The binder covered a patch of bacterial holo-[acyl-carrier-protein] synthase where arginine-rich helices and several aromatic side chains lay beside a loop bearing a tryptophan and a lysine.

Target sequence: MRGEGVEPVAGDRVAQQQLNPPDCDRRALRYTLMKIIAHGIDLVDFPRLETLIRRHGERFLNRVFTEREQSDADSVRNRIEKLAGRFAAKEAVLKLIGTGWRGKIAWTDIEIVNNPTGQPVVKTSGEVRRIADKAGIEQITLSITHTANFAIASAVAVAEAG

Starting minibinder, 92 residues: DEEDEIESVEGFIEKSPDSSKPNKAVLKITYKSGSELFKSIDMEGKSKKEVRELAGEMLEAAKALGADEDEIFMAELDLAQALNELEEEEEQ

The predicted pose of the binder on its target:
């Protein structure tokens, strides 16, 4: 019996319960911590990517993909699938930030790498990082999937709710 | 010739050998016949932003002439890289 000797308050409407309003404030705060502020999606079919590589070779590869991305793709069985997913991811990110080529953007300012659990993550640098910072983007999350003939990527920008 | 299709589009900065003459942002359009068409922007007196806007218009004109969108994409990458390199040189 511990002093639930709250007896004095057995008929107390506040019953201890009025003493718990802080929980509402905490829930409201958590509810408003983060919000989605932008989304990009793109699809890349494998024949298109194969044609770009065949016609332009390293001119295309080096302008779109980092050395790490090219090395990663060379280390897997389905190189086209890996490159297509990353190309779609980069396009999705570029749509999300909305600038096109009119800024000082390089496609290699967006780098897609796998984290230790194998999930693709986005690294930004250069002008892309600068634009993302000015827009208040704290995180860009990414999902990539594919079929036999194309890859699709979805990118979502997340910011702290004001 | 109406049957002569565009094979490729390339972009670059043509630097003037005479330092008193301006650089140009250039698109080279090559047709399947081997014929070539050049479009250019004189960069004198223009900000880098203005040059990028005019380059975008030049790329849209090439698309209207029937250039494949992937060739336009490559030419856009060419020009963007060349303009970025030129800006870095001027900042040094």
């Amino acid at each position: 019996m511990r002093g639930e000797g709250v007896e004095p308050v057995a008929g107390d409407r506040v019953a201890q319960q009025q003493l718990n309003p802080p929980d509402c404030d905490r829930r409201a705060l958590r509810y408003t911590l983060m919000k989605i502020i932008a989304h990009g999606i793109d699809l890349v079919d494998f024949p298109r990517l194969e044609t770009l590589i065949r016609r332009h070779g390293e001119r295309f590869l080096n302008r779109v993909f980092t050395e790490r991305e090219q090395s990663d793709a060379d280390s897997v069985r389905n190189r086209i699938e890996k490159l297509a997913g990353r190309f779609a991811a980069k396009e999705a990110v570029l749509k999300l930030i909305g600038t096109g080529w009119r800024g000082k953007i390089a496609w290699t300012d967006i780098e897609i790498v796998n984290n230790p659990t194998g999930q693709p993550v986005v690294k930004t640098s250069g002008e892309v990082r600068r634009i993302a910072d000015k827009a208040g983007i704290e995180q860009i999350t990414l999902s990539i999937t594919h079929t036999a003939n194309f890859a699709i990527a979805s990118a979502v920008a997340v910011a702290e709710a004001g | 010739d109406e049957e002569d299709e565009i094979e490729s589009v390339e972009g670059f900065i043509e630097k003037s050998p005479d330092s008193s003459k301006p650089n140009k942002a250039v698109l080279k359009i090559t047709y399947k016949s081997g014929s070539e068409l050049f479009k250019s922007i004189d960069m004198e007196g223009k900000s880098k932003k203005e040059v990028r806007e005019l380059a975008g218009e030049m790329l849209e004109a090439a698309k209207a002439l029937g250039a494949d969108e992937d060739e336009i994409f490559m030419a856009e990458l060419d020009l963007a890289q060349a303009l970025n390199e030129l800006e870095e040189e001027e900042e040094q």

Every structure and outcome here reflects a computed view of the interface, not a laboratory measurement. The binder's second helix made most of the starting contacts, helped by its first helix and first strand.

The first variant changed leucine 77 to phenylalanine and leucine 83 to isoleucine. Leu77 had rested against target Arg63 and Trp107, while Leu83 had no lasting contact. Predicted affinity fell sharply. Phe77 kept Arg63 but lost Trp107, suggesting a poor fit for the ring, though Ile83 may have contributed.

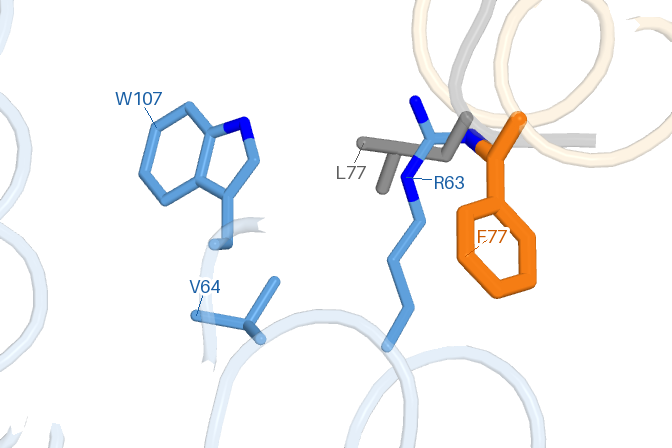
Leucine 77 to phenylalanine, with the old side chain gray, the new one orange and target Arg63, Val64 and Trp107 blue. These views use one predicted model apiece and draw its polar contacts as dashes; the text follows the consensus of the predictions, so the two can differ.

Next came glutamate 7 to lysine and leucine 59 to valine. Glu7 had held target Arg55 by a salt bridge and a backbone hydrogen bond, and Leu59 had touched target Trp101. The variant was expected to bind about as well as the starting design. Only the backbone bond survived, so the other two contacts seemed dispensable. Neither replacement was kept.

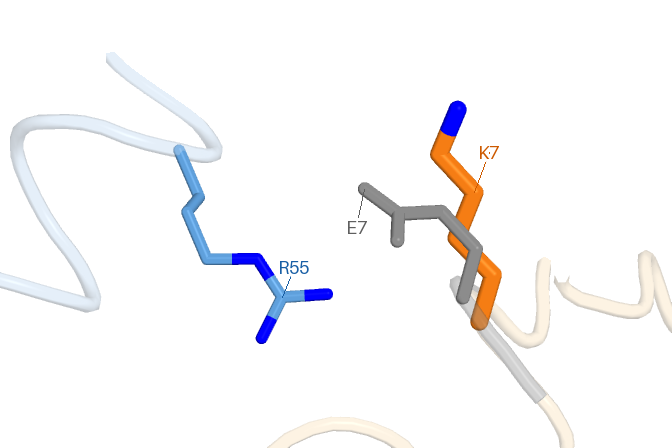
Glutamate 7 to lysine, beside target Arg55.

Serine 8 to glutamine, methionine 74 to glutamine and leucine 77 to glutamate were tried together. On the target, Ser8 had grazed Arg55, Met74 had nestled among Leu52, His56, Arg59 and Phe60, and Leu77 had met Arg63 and Trp107. Modelled binding deteriorated greatly. No reliable bound arrangement emerged, plausibly because burying polar groups in place of hydrophobic ones is costly.

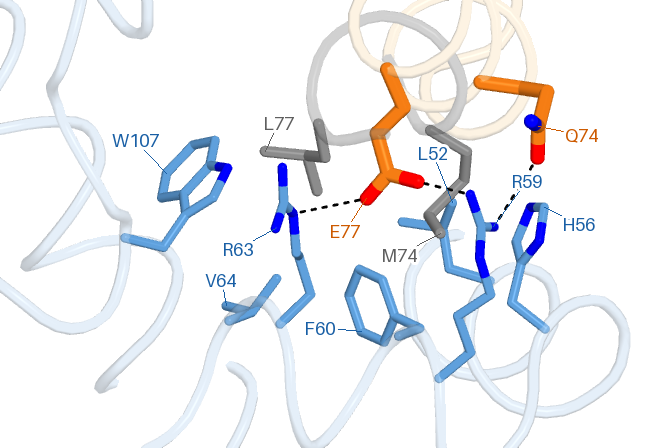
Methionine 74 to glutamine and leucine 77 to glutamate, near target Leu52, Phe60, Arg63 and Trp107.

Glutamate 10 to arginine and glutamate 87 to glutamine altered residues that had, respectively, brushed target Arg59 and paired with target Lys104. The replacements were predicted to preserve affinity and were not retained. Arg10 lay against Arg59 despite their like charges, and Gln87 still touched Lys104, suggesting that neither acid was essential.

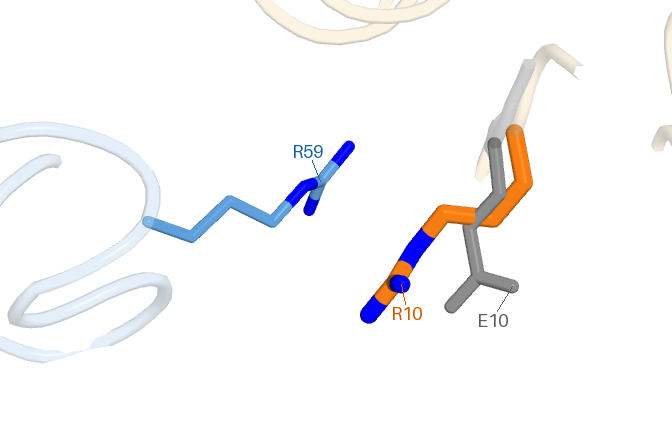
Glutamate 10 to arginine, beside target Arg59.

Another variant combined aspartate 78 to tyrosine with alanine 80 to glutamate. Asp78 had formed salt bridges with target Arg59 and Arg63, while Ala80 had no regular partner. The computed outcome was a large loss of binding. The binder could not be placed with confidence, perhaps because tyrosine cannot balance two arginines, although the new charge at 80 could also have mattered.

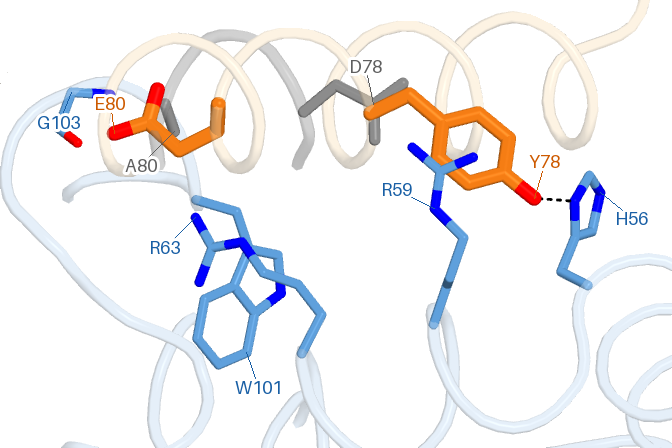
Aspartate 78 to tyrosine and alanine 80 to glutamate, near target Arg59, Arg63 and Trp101.

Glutamate 7 to glycine and glutamate 71 to arginine replaced both acidic partners of target Arg55. Glu71 had also hydrogen-bonded to target His56. Predicted affinity fell. Gly7 lost contact, and Arg71 brought positive charge close to Arg55, a likely repulsion that a new salt bridge from binder Asp68 apparently did not offset.

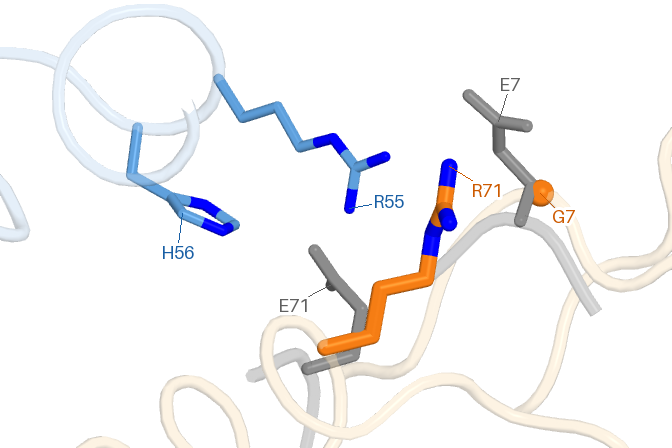
Glutamate 71 to arginine and glutamate 7 to glycine, near target Arg55 and His56.

Glutamate 53 to tryptophan, at a position without stable contact, accompanied methionine 74 to tryptophan, in the niche by target Leu52 and Phe60. The variant was expected to bind far less well than the best design so far. It gave no dependable complex. Tryptophan may have been too bulky and rigid for a space that suited flexible methionine.

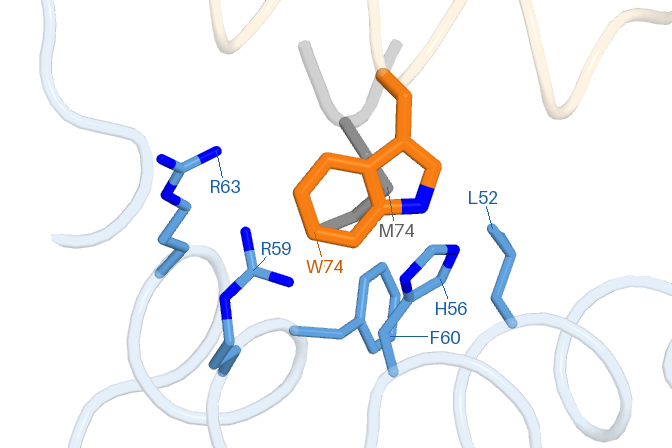
Methionine 74 to tryptophan, among target Leu52, His56, Arg59 and Phe60.

Aspartate 78 to glutamate lengthened the acid between target Arg59 and Arg63, while asparagine 84 to tryptophan enlarged a residue that had skimmed target Lys104 and Ile105. Modelled binding worsened markedly. Glu78 bridged only to Arg59, binder Gln81 also lost Arg63, and Trp84 merely grazed Lys104. The acid's reach may therefore have mattered along with its charge.

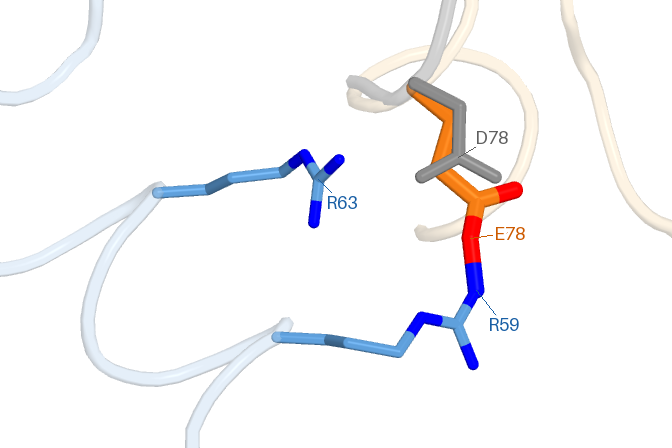
Aspartate 78 to glutamate, beside target Arg59 and Arg63.

Lysine 49 to serine, glycine 56 to methionine and alanine 80 to serine changed three positions without persistent target contacts. They were predicted to leave affinity about the same and were set aside. Met56 reached target Trp101 and Ser80 brushed target Gly103 and Ile105, but binder Gln81 lost its hydrogen bond, possibly cancelling any benefit.

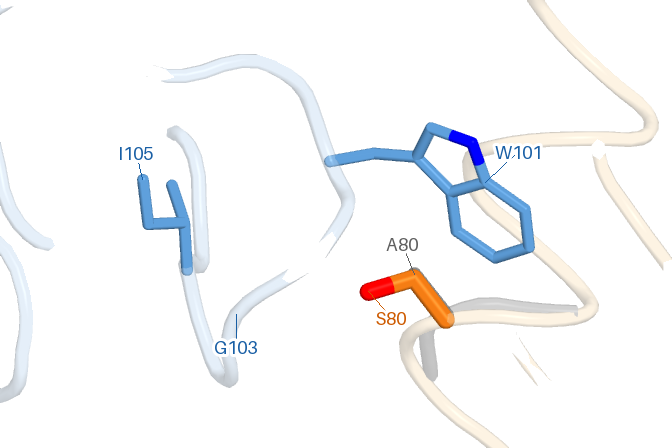
Alanine 80 to serine, near target Trp101, Gly103 and Ile105.

Glutamate 7 to aspartate, glutamate 76 to lysine and glutamine 81 to alanine followed. The old residues had engaged target Arg55, Trp101 and Arg63, respectively. The computed outcome was a gain in binding, and all three were carried forward. Asp7 kept both links to Arg55, while Ala81 scarcely reached Arg63. Lys76 lay against Trp101 and added a hydrogen bond to its backbone, a plausible source of the gain, though it was never tested alone.

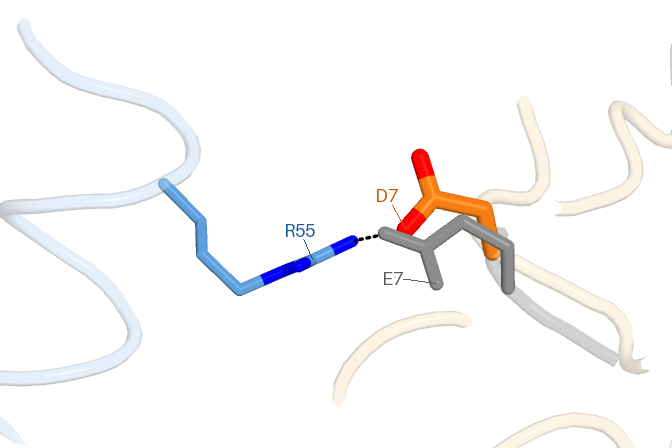
Glutamate 7 to aspartate, beside target Arg55.

That design then received aspartate 7 to asparagine, phenylalanine 73 to arginine and glutamate 87 to glutamine. The acids had paired with target Arg55 and Lys104, and Phe73 had sat among target Phe60, Val64, Phe87, Trp101 and Trp107. Predicted affinity dropped steeply. No trustworthy placement was found. Since losing either acid had been tolerated earlier, forcing a charge into the hydrophobic pocket was the likeliest cause.

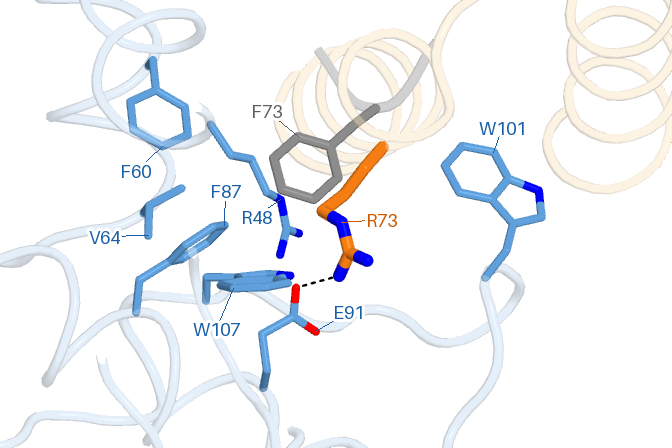
Phenylalanine 73 to arginine, among target Phe60, Val64, Phe87, Trp101 and Trp107.

Glycine 56 to glutamine and glutamate 88 to aspartate involved two residues with no consistent hold on the target. The variant was expected to surpass the best design so far in binding, and it took that place. Gln56 brushed target Trp101, and binder Leu83 now rested on it. Binder Asp88 and Glu91 took over from Glu87 in bridging to target Lys104, and binder Asn84 hydrogen-bonded to the backbone of target Ile105. The helix's end seemed to have settled more fully against the loop.

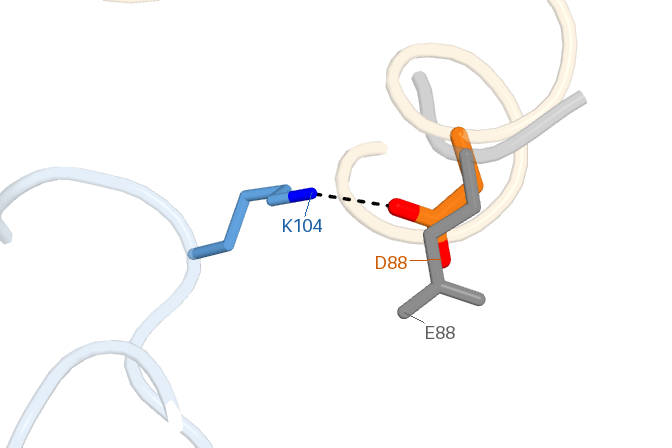
Glutamate 88 to aspartate, beside target Lys104.

Serine 8 to threonine, isoleucine 41 to valine and alanine 80 to glutamine came next. Ser8 had grazed target Arg55, Ile41 had no regular contact, and Ala80 by now touched target Trp101. Modelled binding improved, and all three were kept. These positions retained their partners, while binder Val9 gained a backbone hydrogen bond to target Arg59. The contacts did not reveal which replacement was responsible.

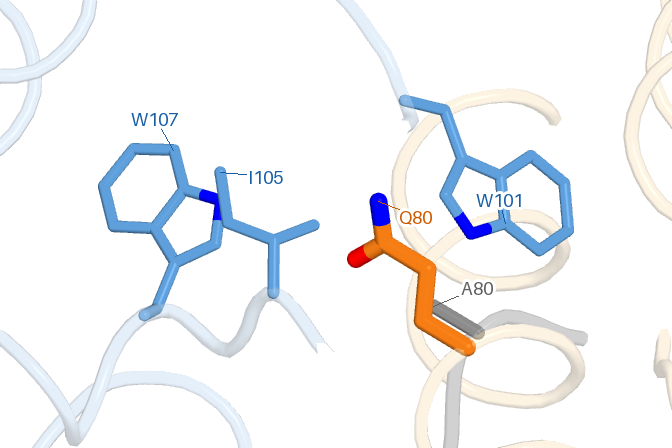
Alanine 80 to glutamine, near target Trp101, Ile105 and Trp107.

Aspartate 78 to glutamate was then paired with glutamine 80 to tyrosine. Asp78 had still bridged target Arg59 and Arg63, and Gln80 had leaned on target Trp101. The pair was predicted to reduce affinity. Tyr80 met target Arg102 instead, and binder Val9 lost its backbone bond. Glu78 again missed Arg63, supporting the inference that the shorter acid fitted better.

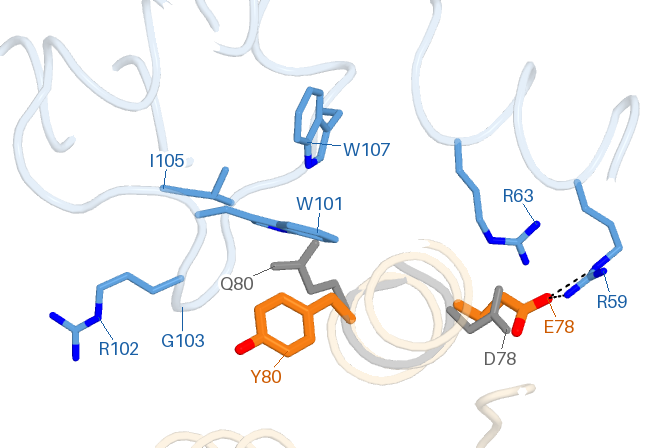
Glutamine 80 to tyrosine and aspartate 78 to glutamate, near target Arg59, Arg63, Trp101 and Arg102.

Arginine 52 to glutamate, aspartate 70 to asparagine and glutamate 91 to lysine altered three charges. Arg52 had lain along target Trp101 through Gly103, Asp70 had bridged to target Arg48 and touched target Leu52, and Glu91 had paired with target Lys104. The computed outcome was a severe loss of binding. Glu52 kept only Trp101, Asn70 traded the salt bridge for a hydrogen bond, and Lys91 faced the like charge of Lys104. Any of these could have contributed.

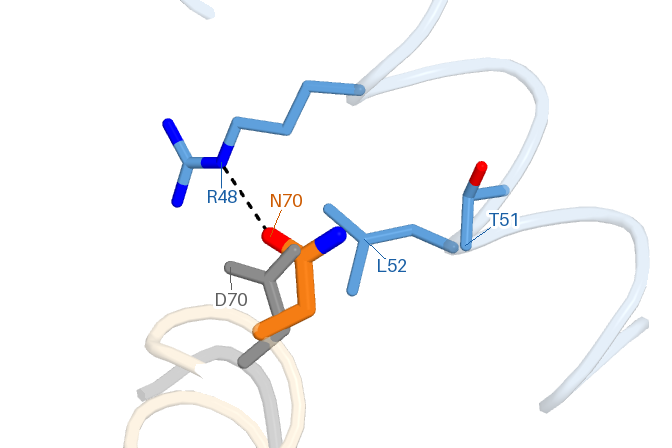
Aspartate 70 to asparagine, near target Arg48, Thr51 and Leu52.

Aspartate 70 to threonine came with asparagine 84 to aspartate. Asp70 had paired with target Arg48, and Asn84 had hydrogen-bonded to the backbone of target Lys104 and Ile105. Predicted affinity fell a long way. Thr70 touched target Thr51 and Leu52 but not Arg48. Asp84 lost both backbone bonds, perhaps because a carboxylate, unlike an amide, cannot donate a hydrogen bond. The two effects could not be separated.

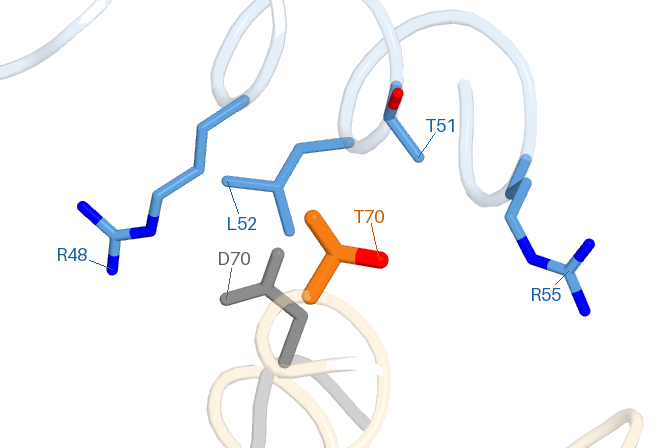
Aspartate 70 to threonine, near target Arg48, Thr51, Leu52 and Arg55.

The best design overall carried Asp7, Thr8, Val41, Gln56, Lys76, Gln80, Ala81 and Asp88. Its interface was modelled with confidence, and it was predicted to bind far better than the start.

Final sequence: DEEDEIDTVEGFIEKSPDSSKPNKAVLKITYKSGSELFKSVDMEGKSKKEVRELAQEMLEAAKALGADEDEIFMAKLDLQAALNELEDEEEQ

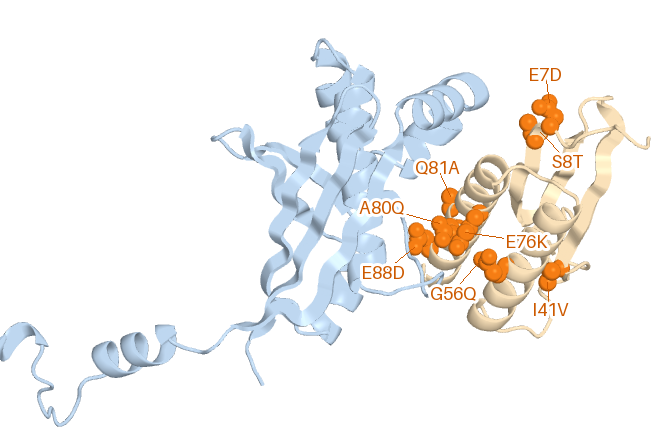
The final complex, with the target pale blue, the binder pale orange and side chains that differ from the start as orange spheres.

The predictions favored a helix with a hydrophobic centre: binder Phe73 in the target's aromatic pocket, Met74 by target Leu52 and Phe60, and Leu77 against target Trp107. Around it, they favored acids facing the target's positive charges, with Asp70 at Arg48, Glu71 at Arg55, the short Asp78 between Arg59 and Arg63, and Asp88 and Glu91 at Lys104. Along the target's loop, the preferred design surrounded Trp101 with binder residues including Arg52, Lys76, Gln80 and Leu83, and held the backbone with the amide of Asn84. Binder positions 7, 10 and 87 appeared more forgiving.

Because replacements always came in groups, these preferences remained inferences. The predictions argued against polar or bulkier residues in the hydrophobic centre, against removing the acid at 70 or altering Asp78 or Asn84, and against positive charges at binder positions 71 and 91.